The target is a WYL domain-containing protein from Ectothiorhodospiraceae, or possibly one domain of it. Its binding site combines helix, strand and loop residues into a largely hydrophobic surface with charged side chains alongside.

Target sequence: MDKSSFRENTRYAIALKDEKGKVRPANIYVYKLHDDFMVARFTDKSGTLHKIAYGDVTKIVKSTEVDPKARFFVPEILLAAKTWQGRTSMQAYGSSPRVGK

Starting minibinder, 83 residues: GQKERDAKRLIKLIEEGKIKEILEFKKEKEREGSLTAYLLAFFLLIELYGIDLSKPSDNLERVVKSEKFKKTKREVLEKFKNQ

A model of the two together, with the target as the first chain:
């Protein structure tokens, strides 16, 4: 898919291709959209941030905008494109929302 | 709380240019599993400016004077005031 298929602060149920080419279901929260990739977390896992190329998403099954009160905060430098030039994931403890889950 | 104290401690170490103490602080928080997003932002900023904490000859002057540091400091400290 491409950048125009996604919105920031939105949850998606997607079909996502892994590094071996196998397509699997994933549930993500999107923090930031860049030209060729987005910064997101998997909503069923702890707060690791991931670089997800739009080309690895084969299908959007469902989308749900997240209420501003439930949105996660991360400092902007963690979302900057340059931060992601040399990495595909980043552990960010304590970035979870103050709202319980 | 401890997250706020840790962030303020790291900011002070950076502003004072105490590279050895910053490296030891990072190692301590990594061992504890407490390298939060609030702390990680500052380590990424140091990396952005090409500073290697293991090199005693490096300095943090470019980081401390930068608008990126000032903005990151403000973002982090303001988050604690609103929690």

Nothing here is measured: all structures and outcomes are computational predictions.

Initially, binder helix 3 lies against the target's Phe73, Pro75, Ile77, Leu78 and Met90, while helix 5 meets target Phe73 and Glu76. Each mutant is built from, and compared with, the best design so far, called the incumbent.

L44F, in helix 3, outperforms the starting design in silico and becomes the incumbent. Like leucine, phenylalanine touches target Ile77, Leu78, Thr83 and Met90, but the binder shifts. Its Leu40 and Ala41 reach target Leu78 and its Leu35 meets target Tyr93, while other contacts lapse, including the salt bridge from binder Lys71 to target Glu76. Better hydrophobic packing may outweigh those losses.

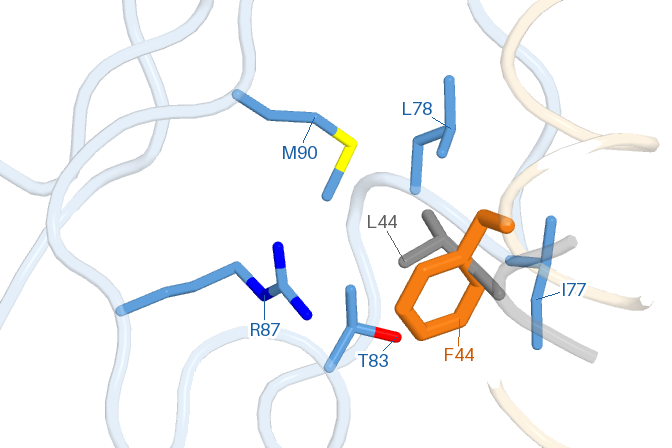
L44F beside target Ile77, Leu78, Thr83 and Met90, with the old side chain gray, the new one orange and target residues blue. Dashes in these pictures mark polar contacts in a single prediction; the text follows the consensus of the predictions, so the two can differ.

E75D, in helix 5, underperforms severely in silico. The glutamate lies along target Phe73, Pro75 and Glu76, hydrogen bonding to the Glu76 backbone despite their like charges. With aspartate, the binder cannot be placed reliably. The charge is unchanged, so side-chain reach probably matters.

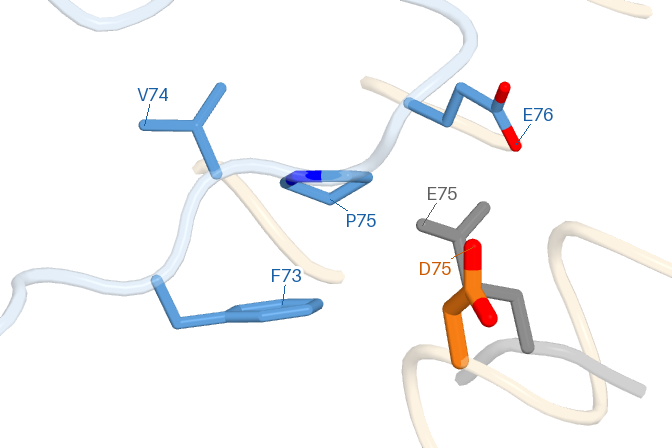
E75D with target Phe73, Val74, Pro75 and Glu76.

With V76F, also in helix 5, the mutant underperforms the incumbent. Valine rests against target Phe73, whereas phenylalanine finds no lasting partner, perhaps because it is too bulky to sit there. New contacts elsewhere, with target Pro75 and Glu76, evidently do not compensate.

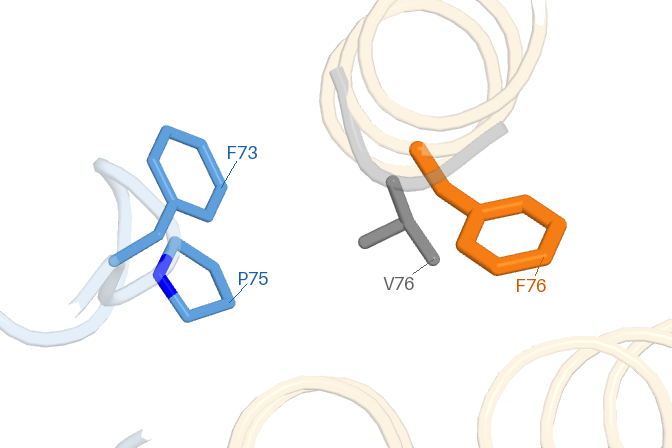
V76F near target Phe73 and Pro75.

The helix 3 mutation L45V underperforms in silico. Leucine only grazes target Ile77, and valine engages it more fully, but binder Leu35 loses target Tyr93. These contacts do not clearly explain the decline.

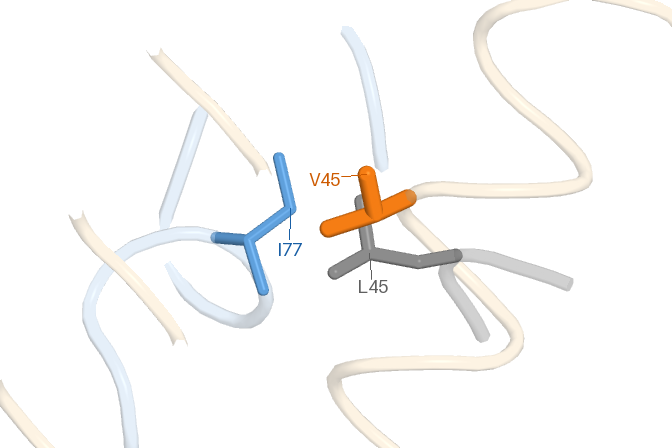
L45V next to target Ile77.

A41E underperforms by a wide margin. This helix 3 alanine nestles against target Pro75 and Leu78, and glutamate leaves no dependable model of the complex. A longer, charged side chain is probably hard to bury against these nonpolar residues.

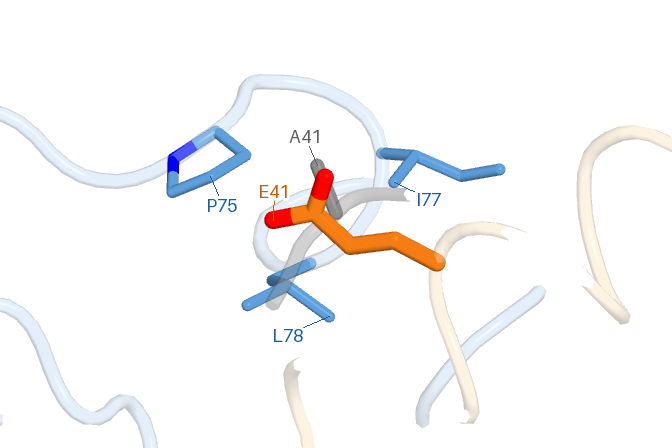
A41E facing target Pro75, Ile77 and Leu78.

Together, A37M, E47W and E75G greatly underperform in silico. In the incumbent, Ala37 at the start of helix 3 touches target Val99, Glu47 farther along forms a salt bridge with target Arg87, and Glu75 bonds to the target backbone. The mutant's placement is uncertain. Losing both glutamates could be costly, but no single mutation can be blamed.

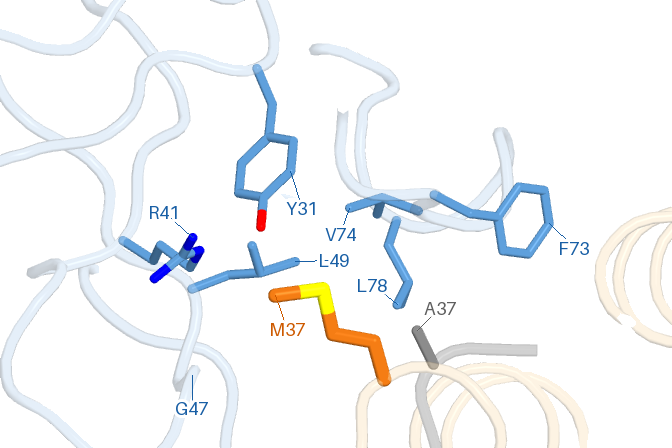
A37M amid target Gly47, Leu49, Phe73, Val74 and Leu78.

A37T performs on a par with the incumbent and is not kept. Alanine's contact with target Val99 gives way to a contact with target Val74 and a hydrogen bond to the backbone of target Phe73. A new hydrogen bond need not help, since polar groups must shed water to form it.

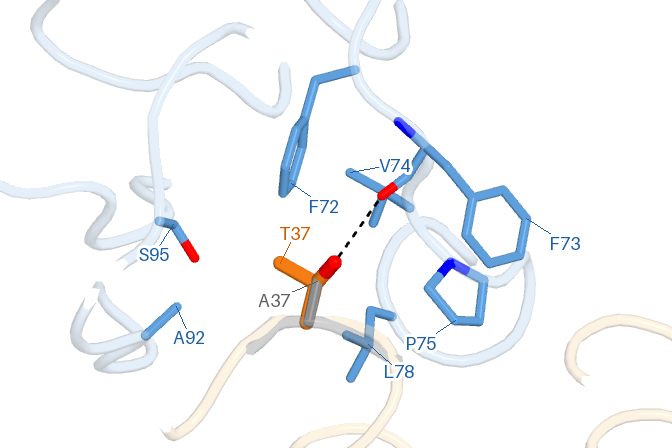
A37T with target Phe73, Val74, Pro75 and Leu78.

The charge reversal E75R underperforms drastically in silico. Arginine might seem a natural partner for target Glu76, yet without the glutamate's packing and backbone hydrogen bond, no convincing complex emerges. As with aspartate, the result suggests that fit matters more here than charge pairing.

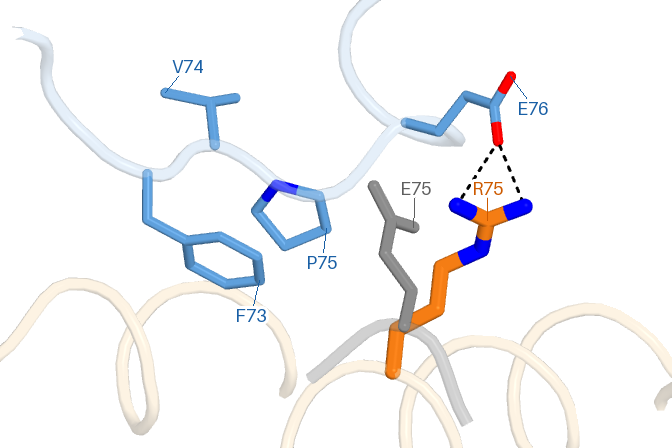
E75R alongside target Phe73, Val74, Pro75 and Glu76.

A mutant combining S34F, A41L and E47R heavily underperforms the incumbent. Beforehand, the binder's loop residue Ser34 brushes target Tyr93, its Ala41 meets target Pro75 and Leu78, and its Glu47 pairs with target Arg87. Afterward, its position is unresolved. Leucine may crowd the interface and arginine may repel Arg87, but the effects cannot be separated.

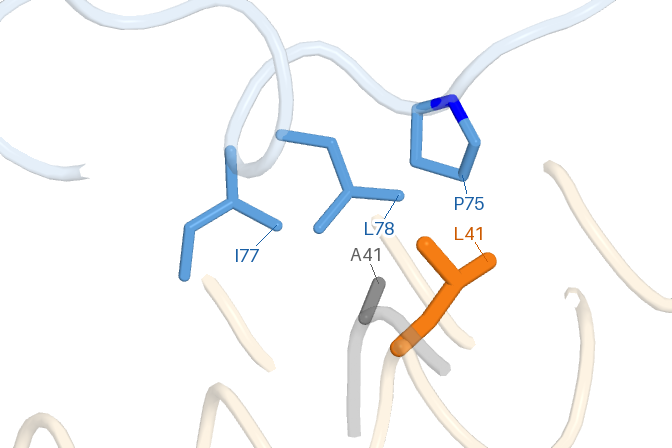
A41L opposite target Pro75, Ile77 and Leu78.

Together, S34K, A37F and F44V greatly outperform the incumbent in silico, and all are carried forward. Binder Lys34, like serine, only skims target Tyr93. Binder Phe37 trades alanine's contact with Val99 for the target's Gly47, Leu49, Leu78 and Ala92. The smaller Val44 retains target Leu78 and Thr83 but draws back from Ile77, which binder Leu48 now meets, and its contact with target Met90 appears marginal. The ring at position 37 plausibly fills a hydrophobic hollow, though no mutant isolates its contribution.

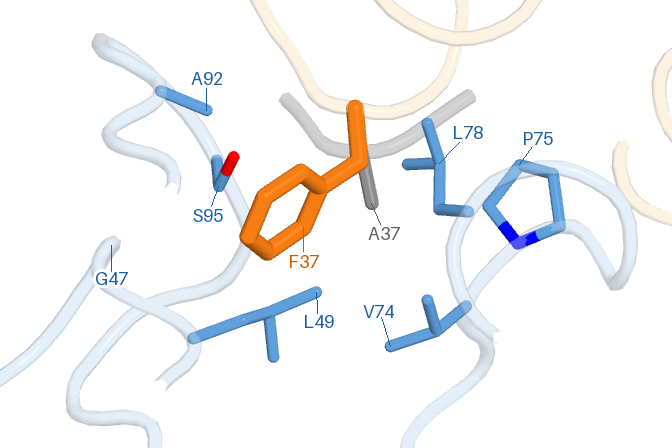
A37F among target Gly47, Leu49, Val74, Leu78 and Ala92.

L40D, in helix 3, underperforms the new incumbent. Leucine leans on target Met90, while aspartate makes only glancing contact with target Leu78 and Gln91. A short carboxylate is probably a poor match for methionine's nonpolar side chain.

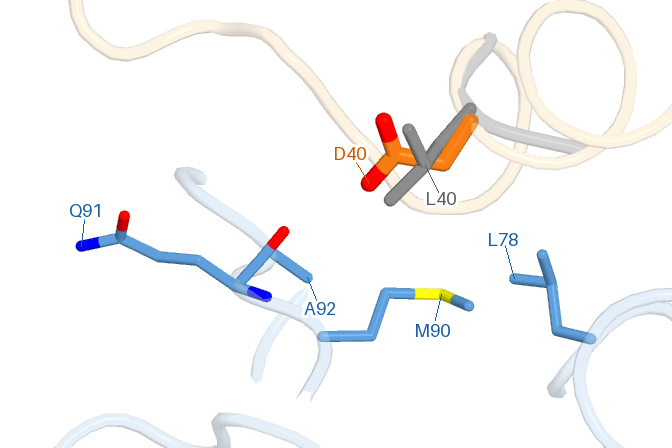
L40D near target Leu78, Met90, Gln91 and Ala92.

Pairing L45V with K68D gives a mutant that outperforms the incumbent in silico and replaces it. Both old side chains hardly reach target Ile77, and both new ones sit against it. Binder Asp68, in helix 5, also forms a salt bridge with target Lys82, offering an opposite charge where lysine offered a like one. Since L45V alone underperforms, K68D is the likelier contributor, but that comparison comes from a different background.

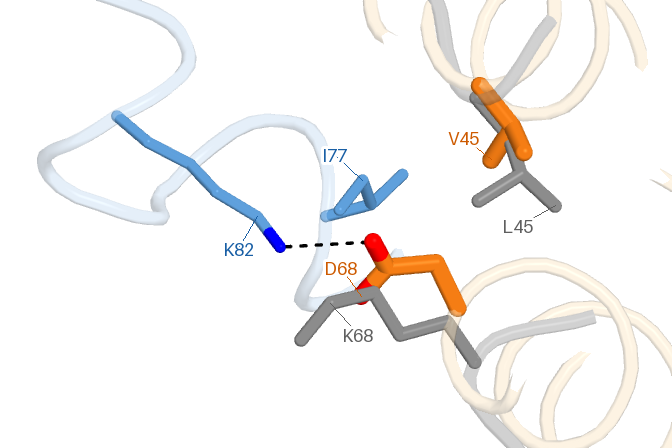
K68D and L45V with target Ile77 and Lys82.

K79E comes out about level in silico, so the incumbent stays. Lysine and glutamate both touch target Phe73 from helix 5, suggesting that this contact uses their hydrocarbon stems more than their charged tips.

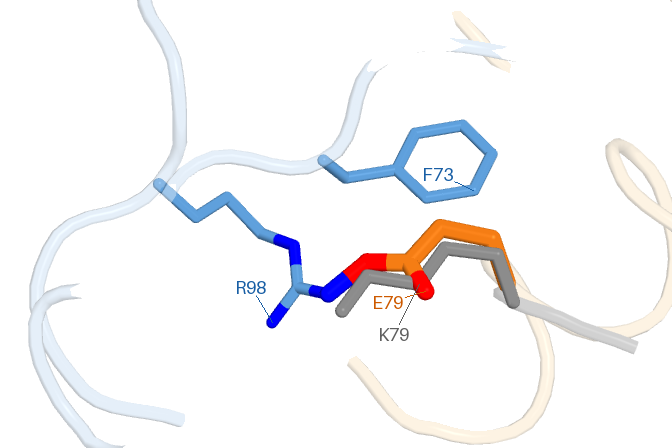
K79E beside target Phe73 and Arg98.

The loop mutation G33W roughly matches the incumbent and is not retained. Glycine makes a backbone-to-backbone hydrogen bond with target Gly94, whereas tryptophan lies against target Tyr93. One interaction may simply offset the other.

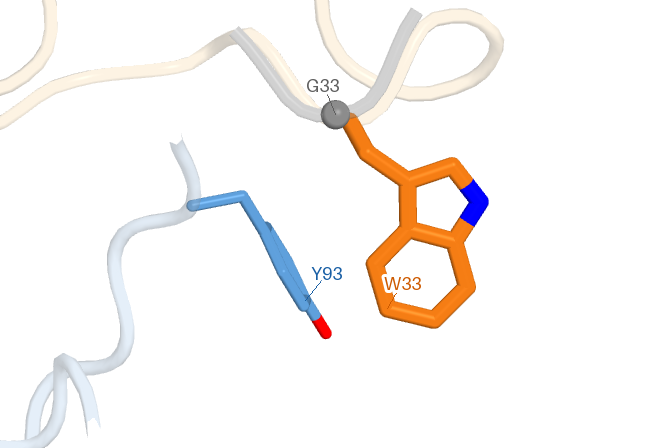
G33W next to target Tyr93.

V44Y underperforms sharply in silico. Tyrosine keeps valine's contacts with target Leu78, Thr83 and Met90 and adds Arg87, but binder Leu40 loses Met90. Size alone is an unlikely explanation, given the earlier gain with phenylalanine. The hydroxyl may be awkward to bury, or a ring here may fit less well once binder Phe37 is present.

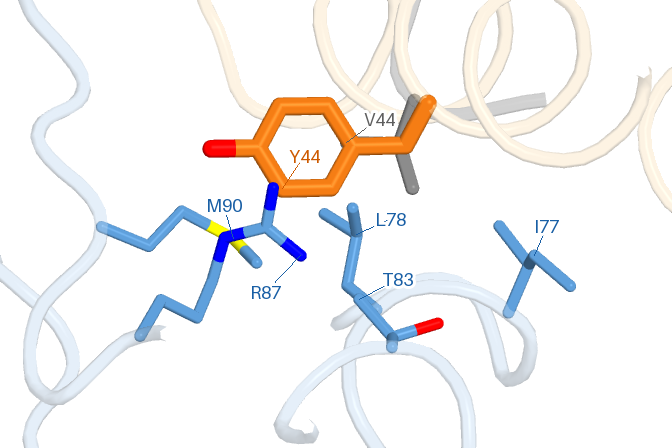
V44Y with target Leu78, Thr83, Arg87 and Met90.

With A41V, the mutant underperforms in silico. Valine adds target Ile77 to alanine's contacts with Pro75 and Leu78, but binder Gly33 loses its hydrogen bond to target Gly94, and binder Val44 loses target Thr83. Even modest bulk here may nudge the binder away from other partners.

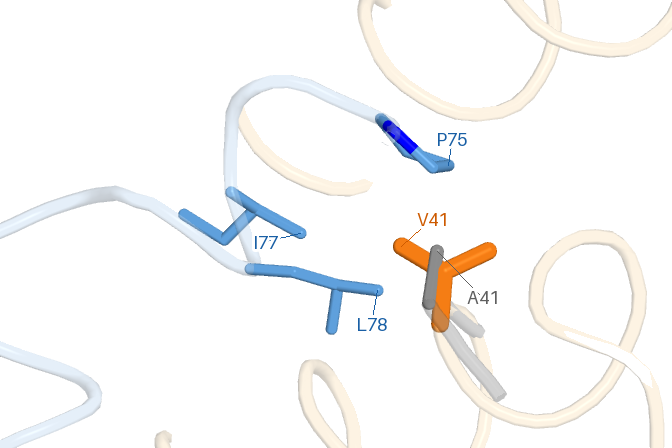
A41V facing target Pro75, Ile77 and Leu78.

The best design of the series carries S34K, A37F, L44V, L45V and K68D relative to the start, which it far outperforms in silico, and its interface is confidently predicted.

Its sequence: GQKERDAKRLIKLIEEGKIKEILEFKKEKEREGKLTFYLLAFFVVIELYGIDLSKPSDNLERVVKSEDFKKTKREVLEKFKNQ

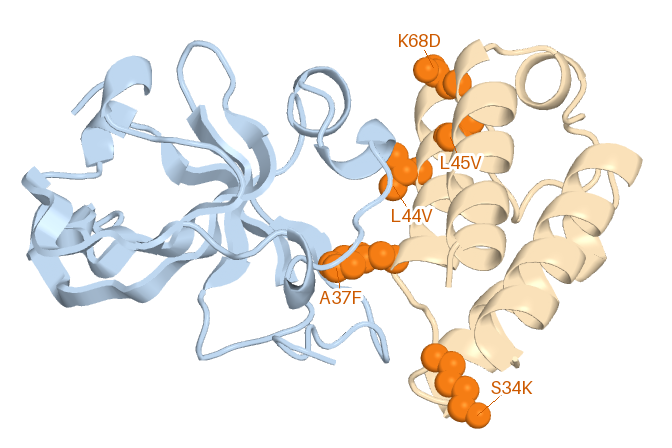
The whole final complex, with the target pale blue, the binder pale orange and side chains that differ from the start as orange spheres.

Against this target, the predictions favor a hydrophobic face on binder helix 3 with bulk in particular places. An aromatic ring at position 37 reaches target Leu49, Val74, Leu78 and Ala92, leucine at 40 covers target Met90, and a small alanine at 41 fits against target Pro75 and Leu78. Valines at 44 and 45, with leucine at 48, complete the face around target Ile77 and Leu78. The ring and the valines are supported only in combination with other mutations.

Around that face, the favored design pairs binder Glu47 with target Arg87, binder Asp68 with target Lys82, and binder Lys71 with target Glu76. It keeps glutamate at 75 for the backbone of target Glu76, and its loop makes backbone hydrogen bonds to target Tyr93 and Gly94. Binder positions 33 and 79 tolerate the substitutions tried. The predictions argue against enlarging binder Ala41, replacing binder Glu75, or giving the binder aspartate at 40, tyrosine at 44 or phenylalanine at 76.